# Nanobody mutations against a Nitrospirota adhesin-like protein

The target was the surface-adhesin protein E-like domain-containing protein from Nitrospirota.

Target sequence: MPVVLRPSRLVPSPSSVTDNRGSFFTLSLACVYGYWSLITLLFLSTVPAYAEWVAVEKDYLSPGRQTVYVEPDTIRREGNLVTLWQLIDFKWMQGNQGMGRLGFGPERFFSTKTHKQFDCEEKRLRLLAFTEYSQHMGTGISANGYVDKDHWLPVEPESISQALWEIACGKE

Starting nanobody (VHH), numbered sequentially along the chain: EVQLVESGGGLVQPGRSLTLSCAASGFTVSNFRLGWYRQAPGKQRELVAAIYGVFFYDADSVKGRFTISRDNAKNSIYLQMNSLRPEDTALYYCAAYYIVDYKYYWGQGTQVTVSS

Predicted structure:
Amino acid sequence: MPVVLRPSRLVPSPSSVTDNRGSFFTLSLACVYGYWSLITLLFLSTVPAYAEWVAVEKDYLSPGRQTVYVEPDTIRREGNLVTLWQLIDFKWMQGNQGMGRLGFGPERFFSTKTHKQFDCEEKRLRLLAFTEYSQHMGTGISANGYVDKDHWLPVEPESISQALWEIACGKE
Amino acid sequence: EVQLVESGGGLVQPGRSLTLSCAASGFTVSNFRLGWYRQAPGKQRELVAAIYGVFFYDADSVKGRFTISRDNAKNSIYLQMNSLRPEDTALYYCAAYYIVDYKYYWGQGTQVTVSS
């Protein structure tokens, strides 16, 4: 089944904003009207692309419970290996079952970001980074989790990883 | 199918030690947040100890007495309980949090009773 992507602009990715951010994004009048118009147009036409979270739309991703996002502008390919960022935004608050009080993330969270690497030839993945956020769309208080970067996981049918593998590895 | 099976509970005298075991099947424990929880009659279930990657933690009520550990080769976690007290009497559960699909899996529990 093809993966349907929907853009989201709710939260810009830090990896995109800092490269192009600057106070030069101003609507100001130069000493010559045409000069400031050109600067304004250049700012608008060169507004730094911040990474946008694009919704992954699949029936099996439980859209009534959560929305799964991918950040297409940060997808990187190295041979058969492809890395991407996933964001999951939950409709209701998730509990950490007391682990937040023990220092394993926030006590309650609404979203997660995960950095995944897919092996397109062997159809497997590994986790490179995992972060829980106390607010929606990767905002608020956060904590990085441990991931076993040396352990490959299968891509299960009709899973979040299946949908993202199709984006990372498929001919979309 | 994901399963967690606790064992090692029993009746012990105060001051003695006990080791709980949790055998996991249907998944590999290394990518899970793993914990021991306990629930005494009439009380809410509470987290006692947790392990995540190379990090270990225990609740203040058991600090210095209980130690969680993991054996990846046996796909198991353990709770070493030393200097047991009557207030440690509870049903002890093993739990696993699978961060890839954001699900908790629970065992059926093993009873620990500490009585004089």
């Amino acid at each position: 089944m093809p993966v349907v992507l929907r853009p989201s602009r709710l939260v810009p990715s830090p990896s995109s904003v800092t490269d192009n951010r600057g106070s030069f994004f101003t609507l100001s009048l130069a000493c010559v009207y045409g000069y400031w118009s050109l600067i304004t147009l250049l700012f608008l036409s060169t507004v730094p692309a911040y990474a946008e979270w694009v919704a992954v739309e699949k029936d099996y991703l439980s859209p009534g419970r959560q929305t799964v996002y991918v950040e297409p502008d940060t997808i990187r390919r190295e041979g058969n290996l492809v890395t991407l960022w996933q964001l999951i935004d939950f409709k209701w608050m998730q509990g950490n079952q007391g682990m937040g009080r023990l220092g394993f993330g926030p006590e309650r969270f609404f979203s997660t970001k995960t950095h995944k690497q897919f092996d397109c030839e062997e159809k497997r993945l590994r986790l490179l980074a995992f972060t829980e956020y106390s607010q929606h769309m990767g905002t608020g208080i956060s904590a990085n989790g441990y991931v076993d970067k040396d352990h490959w996981l299968p891509v299960e049918p009709e899973s979040i990883s299946q949908a993202l593998w199709e984006i990372a590895c498929g001919k979309e | 199918e994901v399963q967690l099976v606790e064992s090692g509970g029993g009746l012990v005298q105060p001051g003695r030690s006990l080791t709980l075991s949790c055998a996991a099947s249907g998944f590999t424990v290394s990518n899970f947040r793993l914990g021991w929880y306990r629930q005494a009659p009439g009380k809410q279930r509470e987290l006692v100890a947790a392990i995540y990657g190379v990090f270990f933690y225990d609740a203040d009520s058991v600090k210095g007495r209980f130690t969680i550990s993991r054996d990846n080769a046996k796909n198991s976690i353990y709770l070493q309980m030393n200097s047991l007290r009557p207030e440690d009497t509870a049903l002890y559960y093993c739990a696993a949090y699978y961060i890839v699909d954001y699900k908790y899996y629970w065992g059926q529990g093993t009873q620990v009773t500490v009585s004089s």

All structures and binding effects here came from computation, not measurement.

Round 1. The binder was mutated N to D at position 31, R to V at position 33 and Y to S at position 98. In CDR1, N31 had hydrogen-bonded to the backbone of target D148, while R33 had lain against target M99 and formed a salt bridge with E132. Y98, in CDR3, had grazed target L153. Predicted affinity: a decline from the incumbent, the starting design. The variant could not be placed reliably, so no contacts were available to explain the result.

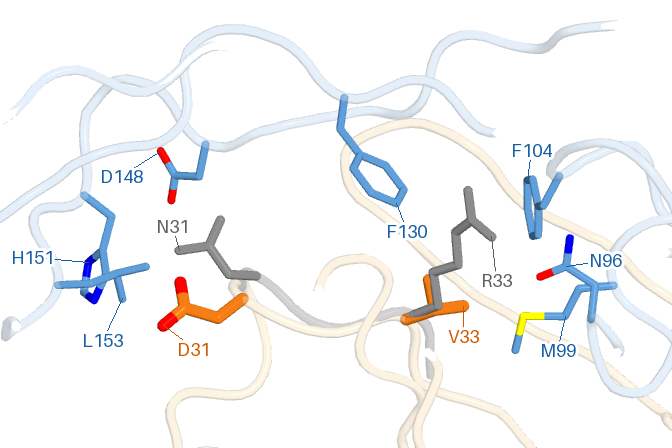
R to V at position 33 and N to D at position 31, laid onto the earlier pose near target M99 and D148, with old side chains gray, new ones orange and target residues blue. These views use one predicted model apiece and draw its polar contacts as dashes; the description keeps to bonds found in a majority of the models.

Round 2. The mutations were S to Q at position 30, A to Y at position 50 and I to W at position 99, one per CDR. S30 had hydrogen-bonded to target D148, A50 had brushed target M99 and L102, and I99 had rested on target L127 and F130. The binder with these mutations was predicted to underperform the incumbent. Its placement was uncertain. All three side chains grew, so crowding was one possible cause.

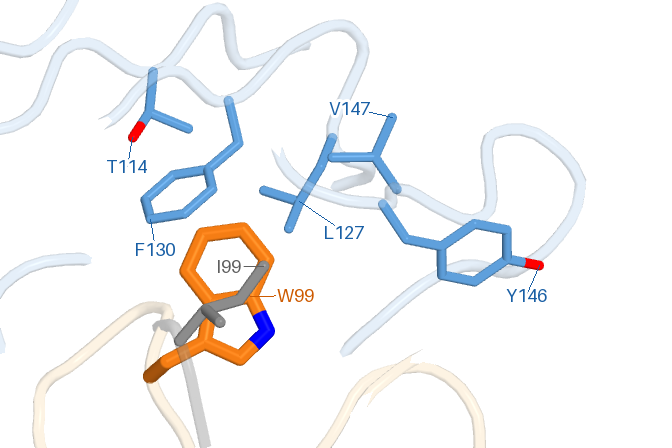
I to W at position 99, with target L127, F130 and Y146.

Round 3. CDR3 was mutated Y to R at position 104, where the tyrosine had only skimmed target M99. This yielded a binder expected to grip about as firmly as the incumbent, which was retained. R104 lightly touched target Q94 and G95, and binder Y57 gained packing and a hydrogen bond with target R101. The mutation apparently traded one marginal contact for another.

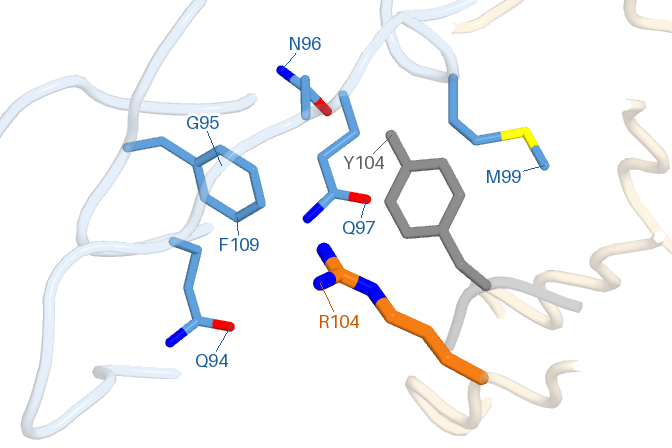
Y to R at position 104, with target Q94, G95 and M99.

Round 4. The mutation was Y to F at position 97, a CDR3 site that had made no consistent target contact. Predicted affinity: a large improvement, making this variant the incumbent. F97 settled against target M99. Binder Y52 gained contact with target L102, and binder Y102 with target F109, while F55 left target F104 and Y102 lost its hydrogen bond to target T112. Removing the hydroxyl probably let the ring sit against the methionine without burying a polar group.

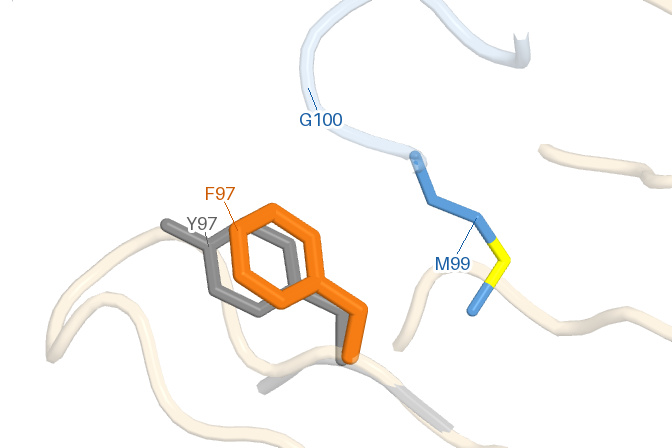
Y to F at position 97, with the old binder laid onto the new pose beside target M99 and G100.

Round 5. CDR3 received D to R at position 101, Y to K at position 102 and Y to M at position 104. D101 had touched target S159 and hydrogen-bonded to S161. Y102 had nestled among target I88, F90, F109 and F130, and Y104 by now lay against target M99, bonding to its backbone. The binder with these mutations was predicted to fall far short of the incumbent. No dependable pose emerged. Reversing the charge on a hydrogen-bond acceptor and putting lysine in a hydrophobic patch were both plausible costs, but neither was isolated.

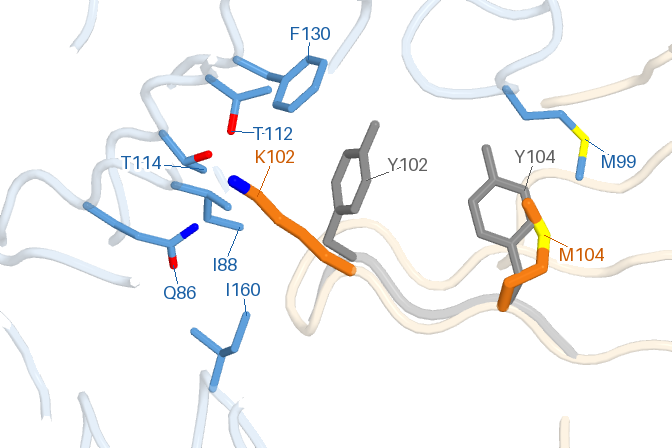
Y to K at position 102 and Y to M at position 104, laid onto the earlier pose near target I88, M99 and F130.

Round 6. The mutations were L to A at position 34 and Y to S at positions 98 and 104. L34 had grazed target M99, Y98 had contacted target L153 and hydrogen-bonded to the P154 backbone, and Y104 had held target M99. The resulting binder was expected to grip less firmly than the incumbent. None of the new residues kept a stable contact, the pose moved, and binder R33 lost its bonds to the target backbone at M99 and G100. The smaller side chains probably could not span the gap.

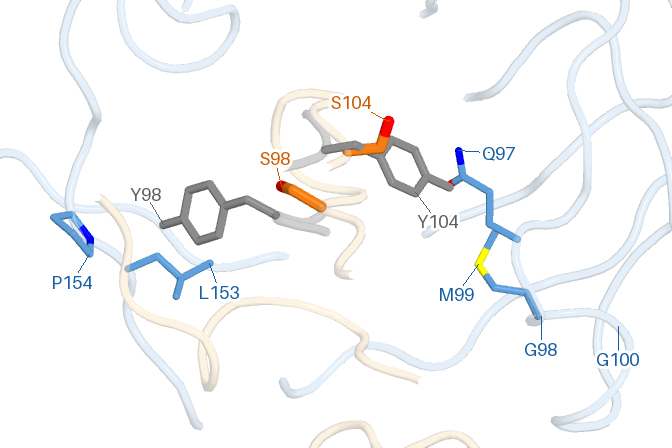
Y to S at positions 104 and 98, with target M99, L153 and P154.

Round 7. N to D at position 31 was tried alone. In the incumbent, N31 had hydrogen-bonded to target H151 and leaned on L153. Predicted affinity: an improvement, and the mutation was carried forward alongside F97. D31 kept both contacts, although binder R33 lost its bond to the target M99 backbone. A carboxylate of nearly the same shape may have been a better partner for the histidine. The same mutation had been part of the round 1 decline, a reminder that a group's result need not apply to each member.

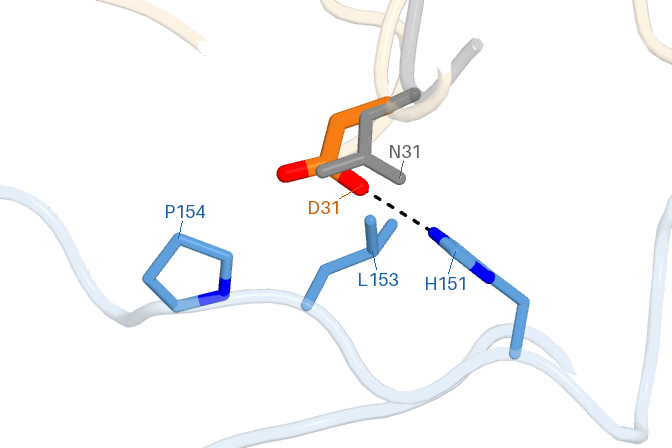
N to D at position 31, with target H151, L153 and P154.

Round 8. The same site was mutated again, D to Y at position 31, replacing the partner of target H151 and L153. The binder with tyrosine was predicted to underperform the incumbent by a wide margin. Y31 reached target L127, V147, D148 and L153 and bonded to the D148 backbone, but the H151 bond disappeared. The pose shifted, and binder R33 lost its hold on target G100, L102 and Y146. The bulky ring seemed to win its contacts at its neighbor's expense.

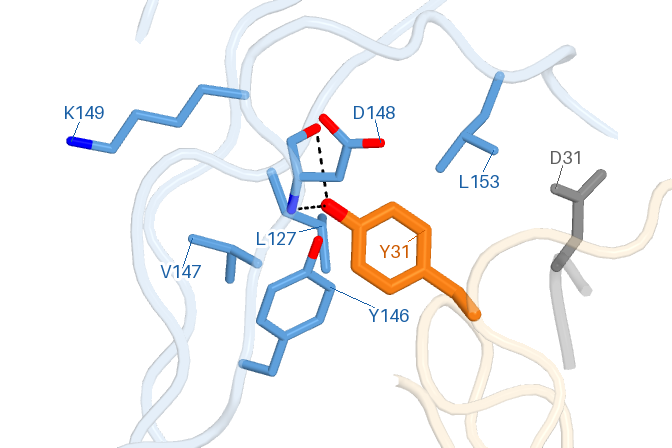
D to Y at position 31, with the old binder laid onto the new pose near target L127, D148 and L153.

Round 9. The mutations were Y to R at position 57, A to I at position 95 and F to Y at position 97. Y57, in CDR2, had covered target L102, G103 and F104, A95 had brushed target M99, and F97 had pressed on target M99 and G100. Together they yielded a binder modelled to grip far less firmly than the incumbent. In an altered pose, R57 still met target L102 and F104, I95 met Q97, and Y97 scarcely reached N96. Binder R33 lost contacts with target M99, G100 and L102. Restoring the hydroxyl was a likely contributor, given round 4.

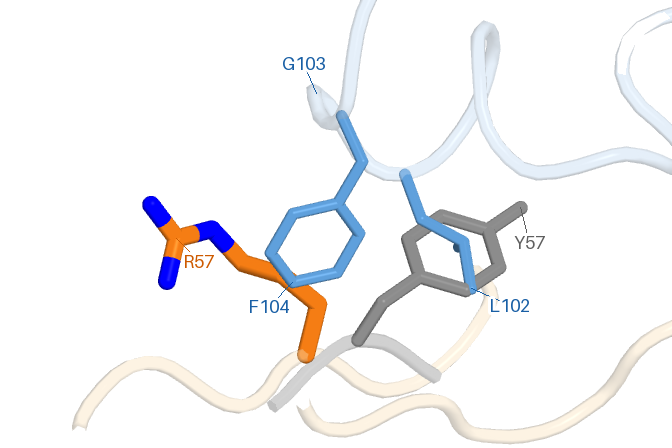
Y to R at position 57, with target L102, G103 and F104.

Round 10. The binder received Y to L at position 52, F to D at position 56 and A to L at position 95. Y52, in CDR2, had lain against target L102, Y146 and D148. F56 had skimmed target L102 and F104, and A95 target M99. Predicted affinity: a steep decline from the incumbent. L52 only grazed target Y146, and D56 and L95 made no lasting contact. Binder L47 and A50 both came away from target M99. Losing the broad ring at position 52 may have mattered, though its effect was not separated from the others.

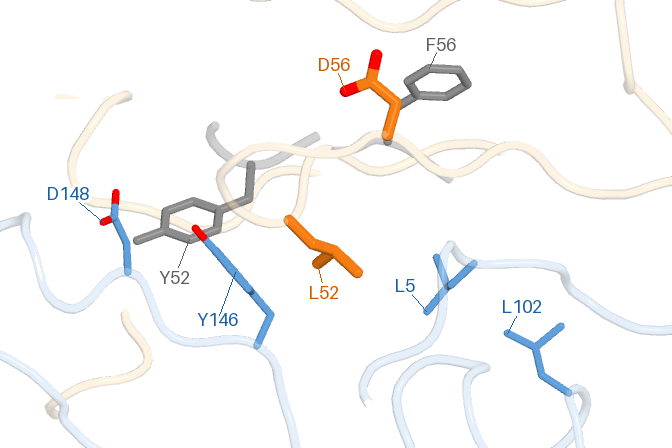
Y to L at position 52 and F to D at position 56, with target L102, Y146 and D148.

Round 11. Y to L at position 52 was combined with F to Y at position 56 and Y to E at position 98. Y52 and F56 had the contacts just described, and Y98 had engaged target L153 and the P154 backbone. The binder with these mutations was predicted to trail far behind the incumbent. The pose changed, leaving L52 against target M99, F104 and Y146, Y56 just reaching target L102, and E98 without a steady partner. Binder D31 and R33 also lost contacts. Removing two contacting tyrosines probably unsettled the fit.

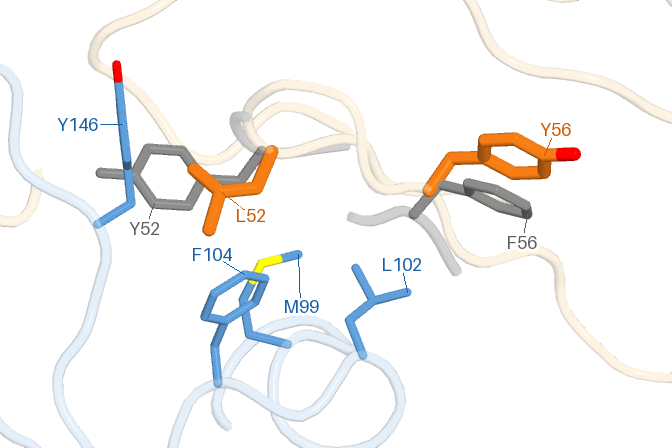
Y to L at position 52 and F to Y at position 56, with the old binder laid onto the new pose near target M99, L102 and Y146.

Round 12. The mutation was Y to M at position 57, whose ring had covered target L102, G103 and F104. It yielded a binder expected to grip about as firmly as the incumbent, and was not kept. M57 only brushed target L102 and G103. Binder R33 regained its bond to the target M99 backbone and framework Y37 met target Q97, while binder A50 and F97 each lost some packing. These changes may have cancelled out, and the ring appeared dispensable.

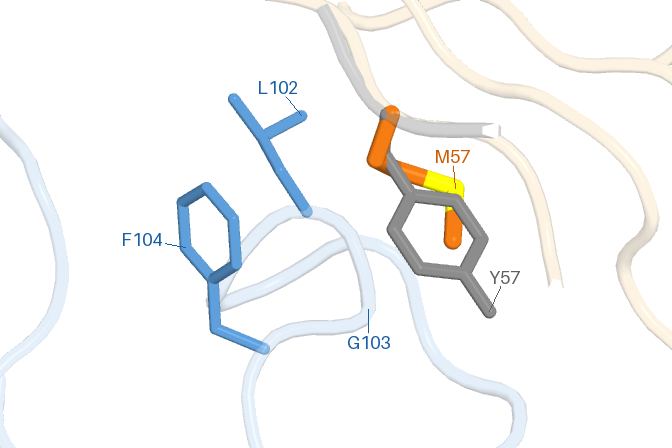
Y to M at position 57, with target L102, G103 and F104.

Round 13. The mutations were F to K at position 55, V to A at position 100 and Y to F at position 102. F55 had rested on target Y146. V100 had touched target L125, L127 and L153, with its backbone bonded to K116, and Y102 had sat among target I88, F90, F109 and F130. Predicted affinity: an improvement, and all three entered the incumbent. K55 and F102 kept the same partners, A100 retained target K116 and L125, and binder R33 recovered its bond to the target M99 backbone. Shedding a hydroxyl in a hydrophobic patch may have helped, but no single mutation could be credited.

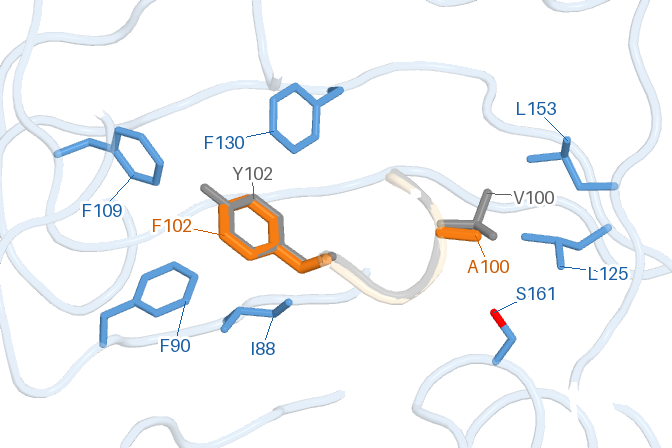
Y to F at position 102 and V to A at position 100, with target I88, F90, F109, L125 and F130.

Round 14. The binder received D to T at position 31, Y to A at position 57 and Y to F at position 98. D31 had bonded to target H151, Y57 had spanned target L102 to F104, and Y98 had lain on target L153 and P154, bonding to the latter's backbone. This binder was predicted to underperform the incumbent greatly. T31 and F98 still touched target L153 but lacked those hydrogen bonds, and A57 kept only target L102. As the pose moved, binder R33 exchanged its bonds to target M99 and G100 for a salt bridge with E132. The lost hydrogen bonds may have helped set the binder's orientation.

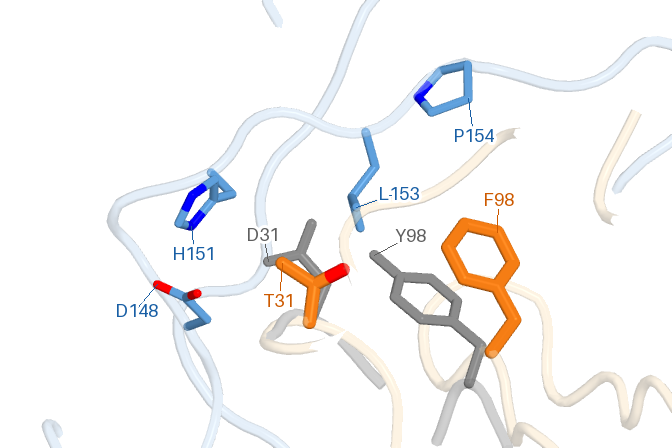
D to T at position 31 and Y to F at position 98, with the old binder laid onto the new pose near target H151, L153 and P154.

Round 15. The mutations were D to V at position 31, Y to Q at position 52 and K to L at position 55. D31 had engaged target H151 and L153, Y52 target L102, Y146 and D148, and K55 target Y146. They yielded a binder computed to grip far less firmly than the incumbent. V31 touched target H151 without a hydrogen bond, Q52 lay on target Y146 and bonded to its backbone, and L55 met target L102 and Y146. Binder Y57, Y98 and A100 each lost some packing. The new contacts probably could not make up for the carboxylate and the ring.

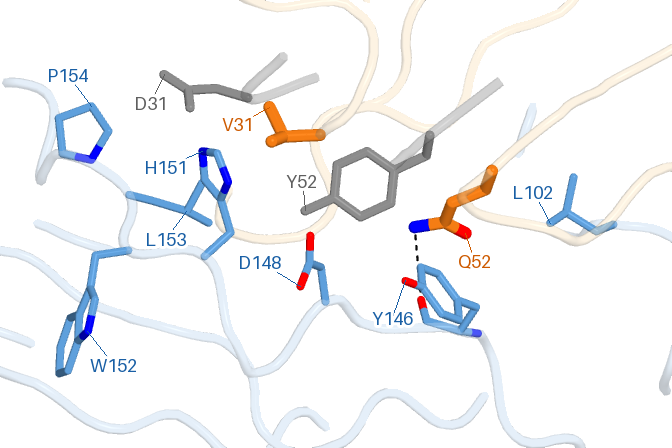
Y to Q at position 52 and D to V at position 31, with target L102, Y146 and H151.

The best design was the round 13 variant, carrying D31, K55, F97, A100 and F102. It was predicted to bind far better than the start, and its interface was modelled with confidence.

Final sequence: EVQLVESGGGLVQPGRSLTLSCAASGFTVSDFRLGWYRQAPGKQRELVAAIYGVKFYDADSVKGRFTISRDNAKNSIYLQMNSLRPEDTALYYCAAFYIADFKYYWGQGTQVTVSS

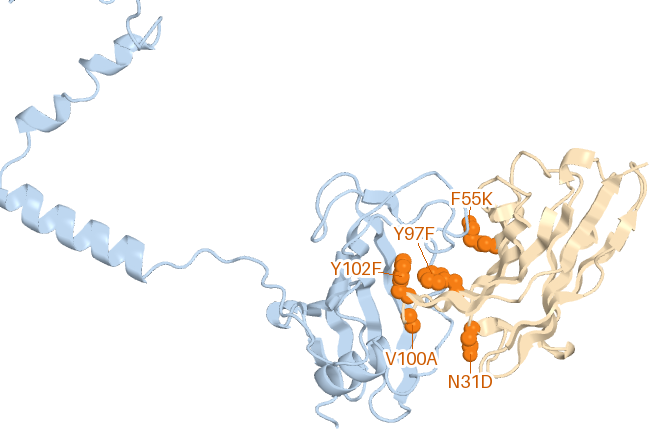
The final complex, with the target pale blue, the binder pale orange and side chains that differ from the start as orange spheres.

The predictions favored a binder that surrounded the target's M99 loop and covered its hydrophobic patch at I88, F90, F109 and F130. The clearest preferences, each shown by a single mutation, were phenylalanine at binder position 97, against target M99, and aspartate at position 31, beside target H151. Binder F102 occupied the hydrophobic patch and was favored jointly with K55 and A100.

Grouped mutations suggested, less firmly, keeping binder R33 for its bonds to the target backbone, D101 for target S161, and tyrosines at positions 52, 98 and 104 for packing, with added hydrogen bonds at the latter two. Position 57 tolerated methionine. The predictions disfavored a bulky ring at position 31, a hydroxyl at position 97, and combinations that shrank the contacting tyrosines or put positive charge at positions 101 and 102. New contacts did not pay off in the models when they pulled binder R33 away from target G100.